# Editing a minibinder against a Neisseriaceae adhesin

The target is an adhesin from Neisseriaceae, possibly a single domain of it: MPAAILVYAALLLGSTSAAASDNSDILFYCQTANGKQVHIQQHGGNVRYRFGKNLVHSELEFTQPKTQVYHRNFTVDDNGYRAHARQMWLHNGNADYVTTVLYLSKGTVYSLSVYHDGKYAEISCQRRHAFENITLIDALPELPDDF

The starting binder is: MTILEVDREALERAENPYVALPYTGDDGSRYLLIARVRKRDGEVRIRPFAALPLDAADVESADFNFDTGELRIVPR

This is the structural model for those sequences.
Amino acid sequence: MPAAILVYAALLLGSTSAAASDNSDILFYCQTANGKQVHIQQHGGNVRYRFGKNLVHSELEFTQPKTQVYHRNFTVDDNGYRAHARQMWLHNGNADYVTTVLYLSKGTVYSLSVYHDGKYAEISCQRRHAFENITLIDALPELPDDF
Amino acid sequence: MTILEVDREALERAENPYVALPYTGDDGSRYLLIARVRKRDGEVRIRPFAALPLDAADVESADFNFDTGELRIVPR
């Protein structure tokens, strides 16, 4: 590549990188009860999911178009328990990856879930090390009712 | 480890598909499973997404097997 082309590409990458590193792009983050982390971030028209003890060398990482990442808000009012909930749903291969935030009178609960091969697994987040961007999550398309 | 037992007729009649299912573990500890009910082709399925302790212990993780109905909760 000629040197002039490389300089032009470097300037474009620098500008893009600066715009892409804003913390306002994080949809969800938590440290899990078993000492791992999940980090979900939008970038351009995509959403990136990373999970693991060390996010630089993640155990799981995938990217989806943002138009295929869904949200669902609902209320549970059953058996004397009342809560509002916010979920974000991502899909990778044959699995659904879900973040859930439950707003209870005793406090907010954050969790991560995976639905795969007829199984459900859930890991709780450490409340003091959890973050959600309600504005970004609520702007995602709504999860279809037939889910 | 406990098989989750549910009142199917109550789930079929419920208009709000989001339910709170209490259950008791083998050691007498009580939990609340937060789930969504799906009704399709005469079949009722539950999809859990949170397990909350009703007694003081925190939950580290929960696993549910849709084929067997087995629920395993790992307390912290």
């Amino acid at each position: 590549m000629p040197a002039a082309i490389l300089v032009y590409a470097a300037l474009l990458l620098g500008s893009t990188s600066a715009a892409a590193s804003d913390n306002s792009d994080i949809l969800f983050y938590c440290q899990t009860a078993n000492g791992k982390q999940v980090h979900i971030q939008q970038h351009g028209g995509n959403v990136r999911y990373r999970f693991g003890k060390n996010l630089v060398h993640s155990e799981l990482e995938f990217t989806q178009p943002k138009t295929q990442v869904y949200h669902r808000n609902f209320t549970v009012d059953d058996n004397g328990y009342r809560a509002h909930a916010r979920q974000m749903w991502l899909h990778n291969g044959n699995a659904d990856y879900v973040t859930t935030v439950l707003y209870l009178s005793k406090g907010t609960v954050y969790s991560l879930s995976v639905y795969h091969d007829g199984k459900y697994a859930e890991i709780s987040c450490q409340r003091r090390h959890a973050f959600e961007n309600i504005t970004l999550i609520d702007a995602l398309p709504e999860l279809p009712d037939d889910f | 480890m406990t098989i989750l037992e549910v009142d199917r007729e109550a789930l079929e009649r419920a208009e709000n598909p989001y339910v709170a299912l209490p259950y008791t573990g083998d050691d007498g500890s009580r939990y609340l499973l937060i789930a969504r009910v799906r009704k399709r082709d005469g079949e009722v399925r539950i999809r859990p997404f949170a397990a909350l302790p009703l007694d003081a212990a925190d939950v580290e993780s929960a696993d549910f097997n849709f084929d067997t109905g087995e629920l395993r909760i790992v307390p912290r």

Every structure and outcome here comes from computed predictions of the interface rather than from measurement.

## 1. N16V

Binder loop residue N16 hydrogen-bonds to the backbone of target T75. Compared with the starting binder, our first working design, N16V is predicted to reduce affinity sharply. No reliable binding mode emerges. Valine cannot make that bond, but its branched, greasy side chain may simply suit this loop poorly.

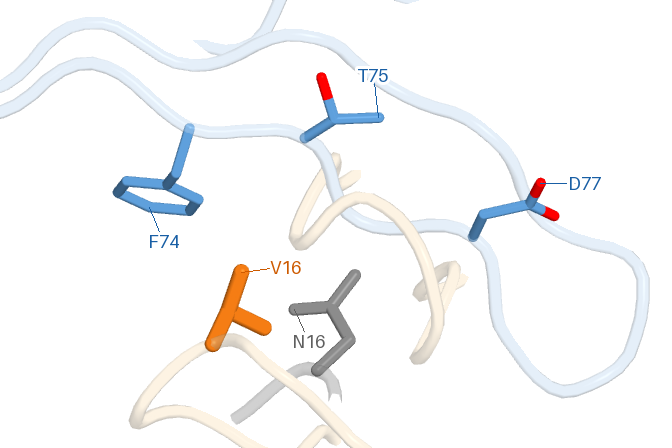
N16V overlaid on the earlier pose near target F74, T75 and D77, with the old side chain gray, the new one orange and target residues blue. Throughout, dashed lines are the polar contacts of just the one model drawn; a bond that most other predictions lack is treated as absent in the text.

## 2. L54Y and F66Y

In the binder's loops, L54 rests against target Y81, and F66 against target Y115, G118 and Y120. The double tyrosine mutant is predicted to bind far less avidly than the working design. Its placement is uncertain; either larger side chain could be crowding the target.

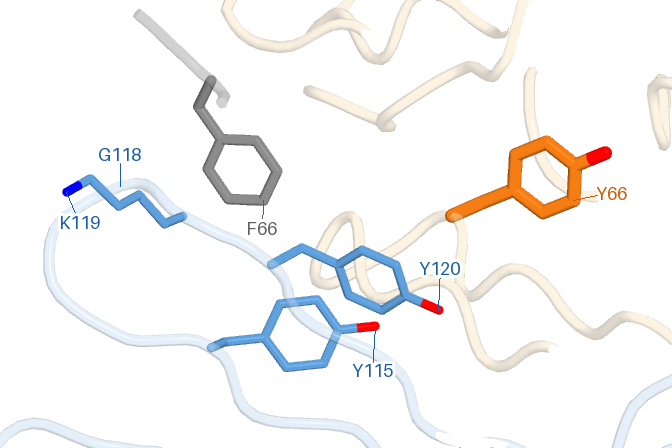
F66Y overlaid on the earlier pose, with target Y115, G118, K119 and Y120.

## 3. R47V

R47, on binder strand 3, lies against target W89 and Y115 and forms a salt bridge with target D96. If R47V is made, binding is expected to be much worse. No dependable complex results. Valine probably lacks the reach for those rings, and it has no charge to offer the aspartate.

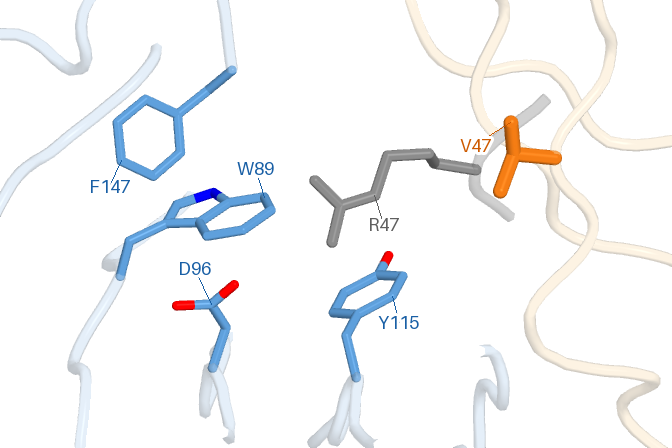
R47V overlaid on the earlier pose, with target W89, D96, Y115 and F147.

## 4. L32Y

L32, on binder strand 2, touches target Y81. Introduced into the working design, L32Y produces a large predicted loss in binding. The mutant cannot be placed with confidence, perhaps because a rigid ring needs more room than leucine.

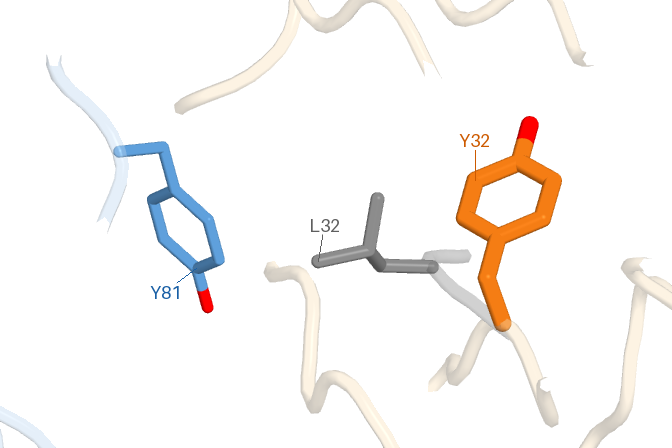
L32Y beside target Y81.

## 5. A51G

A51, on binder strand 3, only grazes target E122. A51G is predicted to reduce affinity greatly, leaving no trustworthy pose. So slight a contact hardly explains this; glycine's flexibility may instead loosen the strand.

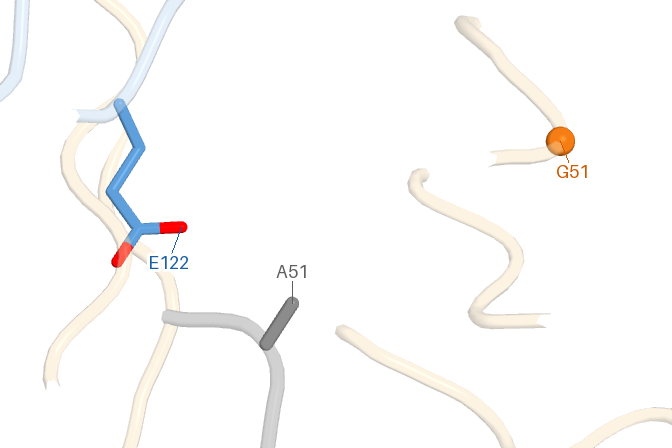
A51G overlaid on the earlier pose beside target E122.

## 6. A51T

The same binder alanine, in faint contact with target E122, now becomes threonine. This mutant is predicted to bind more avidly than the working design. T51 hydrogen-bonds to target E122 through both backbone and side chain, while binder L52 gains contact with target L104, and binder E60 with target A33. Threonine plausibly helps by combining a hydroxyl with a preference for strands. A51T joins the working design.

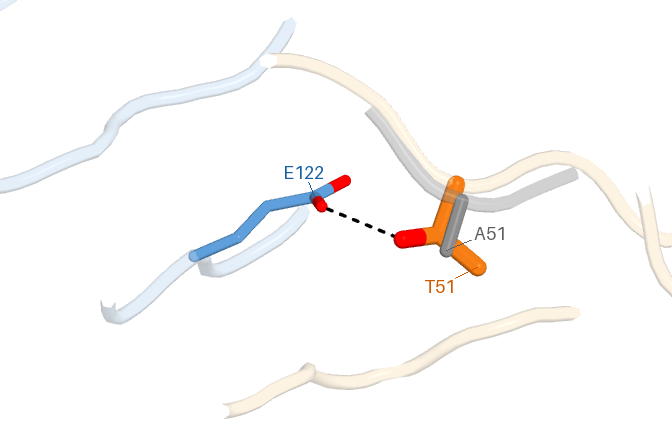
A51T beside target E122.

## 7. R36E and A50P

R36, on binder strand 2, lies against the like-charged target R72 and hydrogen-bonds to the backbone of target D145 and F147. On strand 3, the backbone of binder A50 bonds to target Y120. With R36E and A50P, binding is expected to be far worse. No credible pose remains. Glutamate cannot replace arginine as a hydrogen-bond donor, and proline may distort the strand, so either could be responsible.

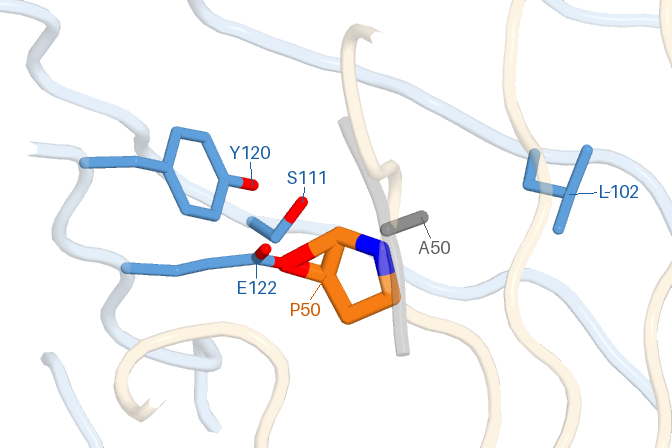
A50P among target L102, S111, Y120 and E122.

## 8. Y18F and P48A

Y18, on binder strand 1, touches target F74 and V76. Binder P48, on strand 3, touches target Y120 and bonds through its backbone to target Y115. Together, Y18F and P48A produce a predicted loss in binding. A48 keeps proline's contacts, while F18 now meets target R72 and F74, and binder A20 stops packing against target D78. The missing hydroxyl or a looser backbone could explain the decline.

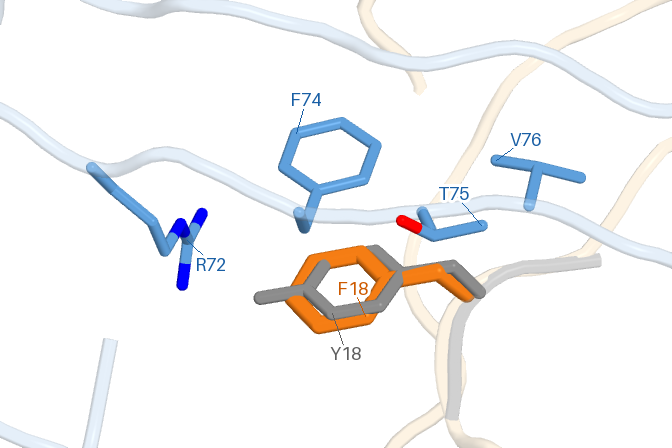
Y18F with target R72, F74, T75 and V76.

## 9. A20P

A20, on binder strand 1, nestles against target D78 and Y81, its backbone hydrogen-bonding to target D78 and N79. A20P is predicted to reduce affinity severely. The complex becomes uncertain, probably because proline lacks a backbone amide hydrogen and fits strands poorly.

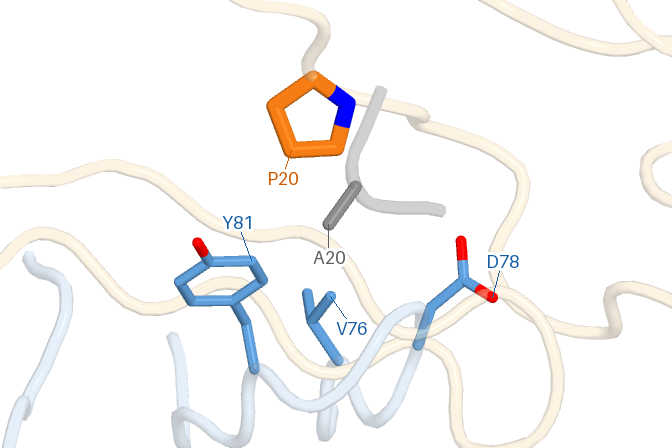
A20P overlaid on the earlier pose, with target V76, D78 and Y81.

## 10. Y18L

Binder Y18 lays its ring against target F74 and V76. The Y18L mutant is expected to bind much less avidly than the working design. Leucine finds no lasting contact, and the binder shifts, separating its F66 from target Y115 even as its R47 regains the salt bridge to target D96. This position seems to need a ring's reach.

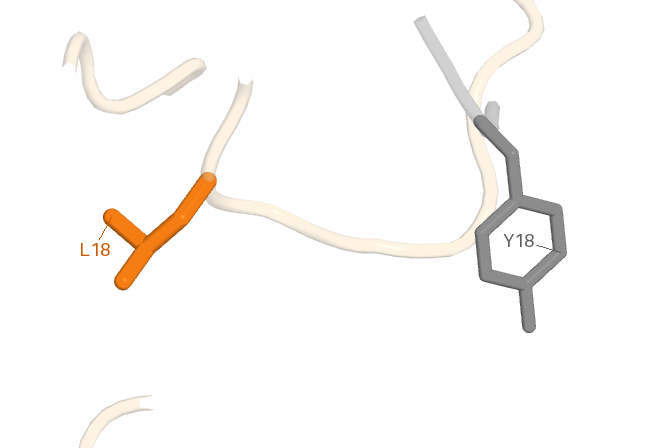
Y18L with the old binder overlaid on the new pose and no target residue near enough to draw.

## 11. L52M and S61D

L52, on binder strand 3, meets the hydrophobic target residues L102, L104 and V109; binder S61, on strand 4, brushes target E122 and I123. If L52M and S61D are made, predicted binding worsens. M52 keeps leucine's partners, but D61 has no stable contact, and the pose shifts, breaking binder V59's backbone bond to target S124. Repulsion between D61 and target E122 is one possible cause.

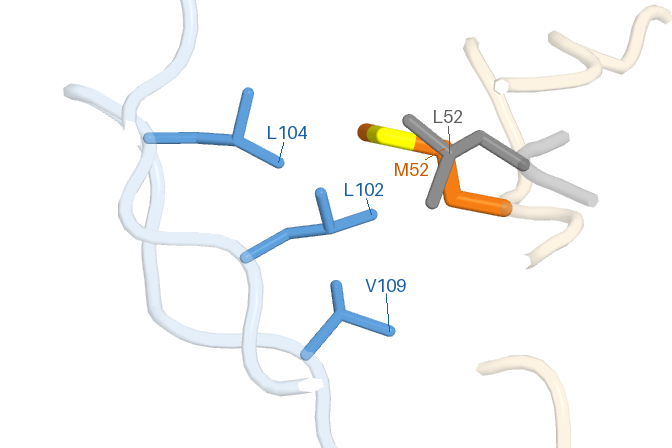
L52M against target L102, L104 and V109.

## 12. R36P and L54F

Binder R36 bonds to the target backbone at D145 and F147, and binder L54 touches target Y81. Introducing R36P and L54F produces a heavy predicted loss in binding, with no convincing pose. Proline cannot make arginine's bonds and may disrupt strand 2, though phenylalanine's bulk could also contribute.

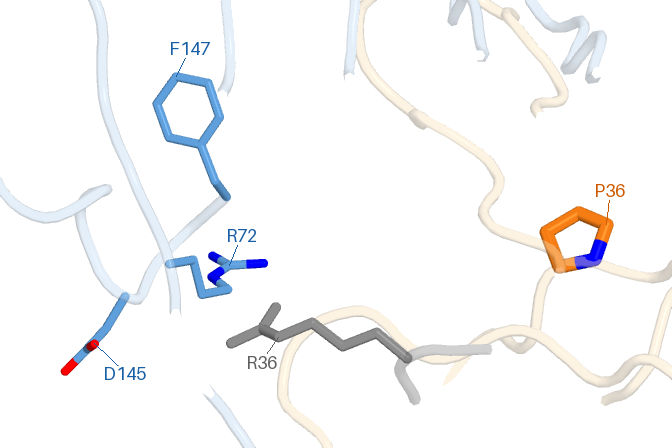
R36P overlaid on the earlier pose, with target R72, D145 and F147.

## 13. N16S and L54E

Binder N16 bonds to the backbone of target T75, while binder L54 leans on target Y81. N16S with L54E is predicted to roughly preserve affinity, and the pair is not carried forward. S16 has no steady partner, while E54 still touches Y81. The binder shifts, losing backbone bonds to target S124 but gaining contacts with target K106, Y81 and H84. These may compensate, and the T75 bond appears dispensable here.

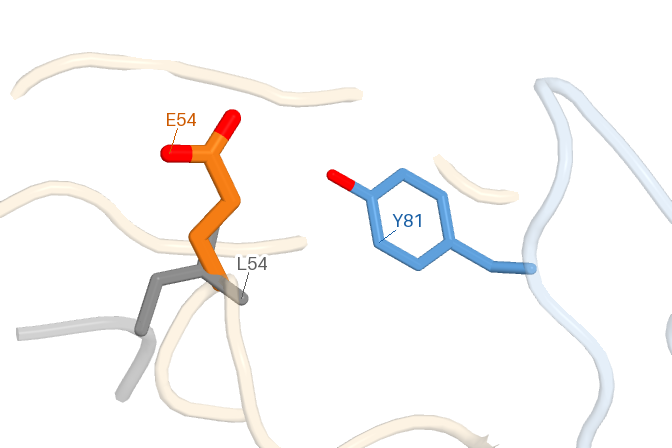
L54E beside target Y81.

## 14. A62Y

A62, on binder strand 4, pairs backbone to backbone with target E122. The A62Y mutant is predicted to bind far less avidly than the working design. It adopts a different pose in which Y62 has no consistent contact, suggesting that the paired strands cannot accommodate a large ring here.

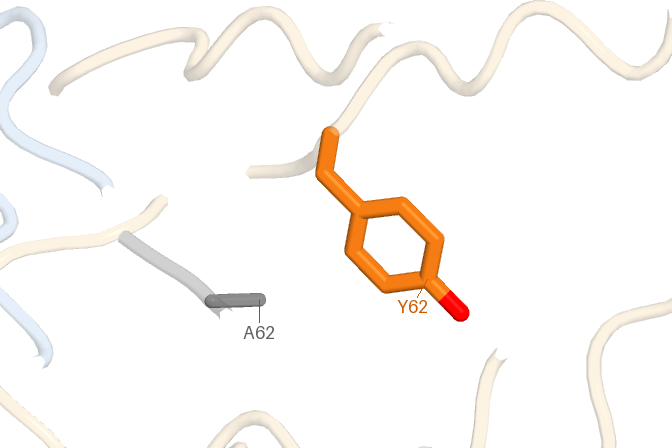
A62Y with the old binder overlaid on the new pose and no target residue near enough to draw.

## 15. R47M and R76H

Binder R47 rests on target Y115, and the binder's terminal R76 on target A33. With R47M and R76H, binding is expected to be much worse. The mutant has no reliable placement. Losing positive charge may matter, but the two edits cannot be judged separately.

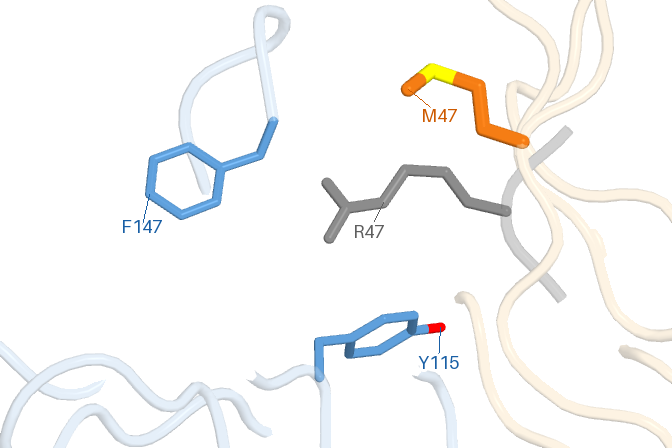
R47M overlaid on the earlier pose, with target Y115 and F147.

## 16. F66M

Binder loop residue F66 contacts target Y115, G118 and Y120, and pairs its backbone with that of G118. Introduced into the working design, F66M produces a large predicted gain in binding. M66 retains the Y115 and G118 interactions and trades target Y120 for K119. A flexible hydrophobic chain may follow this turn of the target better than a rigid ring. F66M joins A51T in the working design.

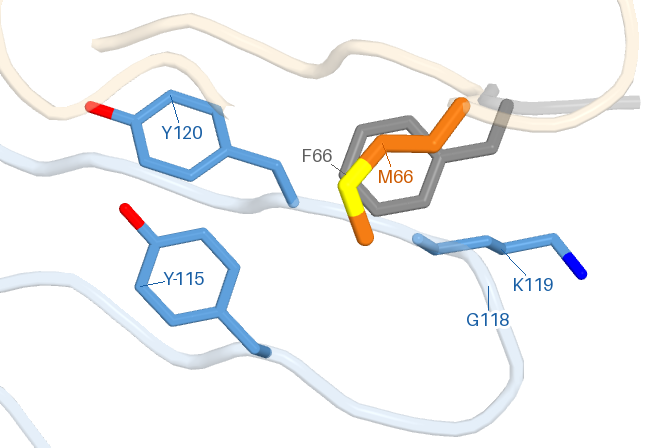
F66M among target Y115, G118, K119 and Y120.

## 17. F49W and V59S

F49, on binder strand 3, touches target F74 and bonds through its backbone to target Y120. Binder loop residue V59 makes a backbone bond to target S124. F49W with V59S is predicted to reduce affinity steeply, and no clear pose survives. Tryptophan may be too large, or serine may slacken the loop.

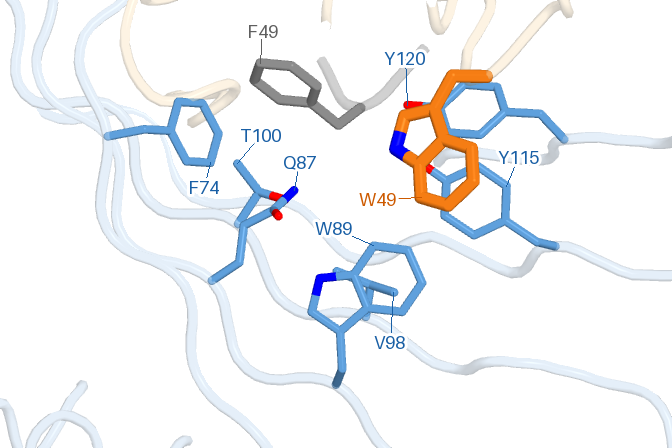
F49W overlaid on the earlier pose, with target residues including F74, Q87, Y115 and Y120.

## 18. R47D and P53M

On binder strand 3, R47 lies against target W89 and Y115, and P53 just reaches target K106. The R47D and P53M mutant is expected to bind far less avidly than the working design. Its placement is unresolved. Aspartate near target D96 could be repelled, although P53M may share the blame.

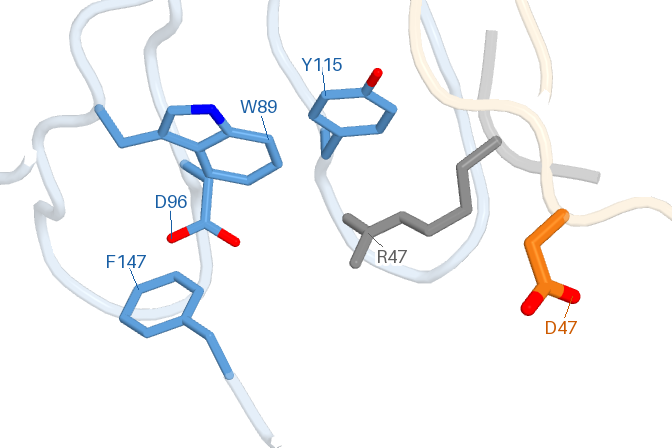
R47D with target W89, D96, Y115 and F147.

## 19. F49Q and P53G

Binder F49 sits against target F74, and binder P53 skims target K106. If F49Q and P53G are made, binding is predicted to improve. Q49 keeps the F74 contact and the backbone bond to target Y120, and adds hydrogen bonds to target Q87 and Y115. G53 bonds through its backbone to K106, and binder Y18 gains a hydrogen bond to target R72. Glutamine may suit this partly polar site, and glycine may free the backbone, but neither earns the credit alone. Both edits are kept.

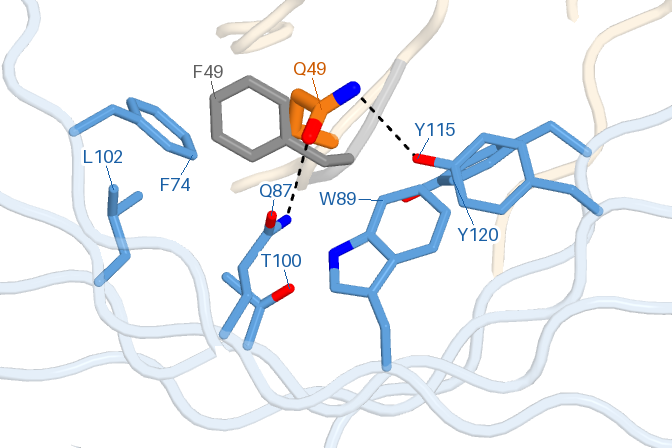
F49Q among target residues including F74, Q87, Y115 and Y120.

## The final design

The best design carries F49Q, A51T, P53G and F66M and is predicted to bind far better than the start: MTILEVDREALERAENPYVALPYTGDDGSRYLLIARVRKRDGEVRIRPQATLGLDAADVESADFNMDTGELRIVPR

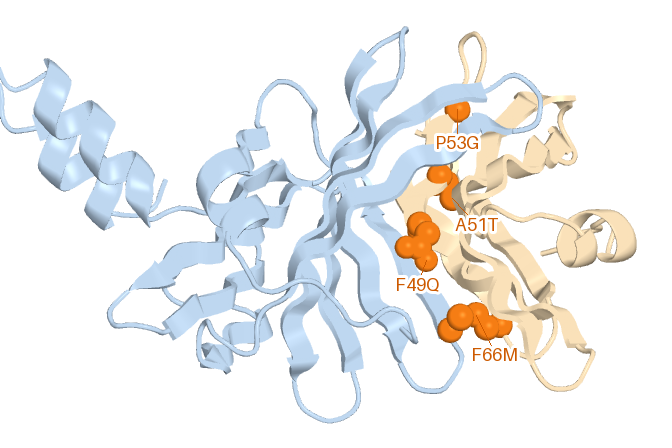
The final complex, with the target pale blue, the binder pale orange and side chains that differ from the start as orange spheres.

## What this target wants from a binder

The predictions favor a binder that pairs with the target's backbone: binder E60, A62, F64 and M66 bond to target S124, E122, Y120 and G118, respectively. Along this stretch, they prefer a small residue at binder position 62 and flexible methionine at 66.

On binder strand 3, they favor arginine at 47 beside target Y115, threonine at 51 to bond with target E122, and glutamine at 49 together with glycine at 53. Elsewhere, the best model retains aromatic Y18 against target F74, modestly sized A20, L32 and L54 around target Y81, hydrophobic L52 against target L104, and R36 bonding to the target's terminal backbone.

The predictions argue against proline at binder position 20, glycine at 51, shorter side chains at 18 and 47, valine at 16, and tyrosine at 32 or 62. Proline at 36 or 50, rings at 54 and aspartate at 61 also look unfavorable, though that evidence comes only from paired edits.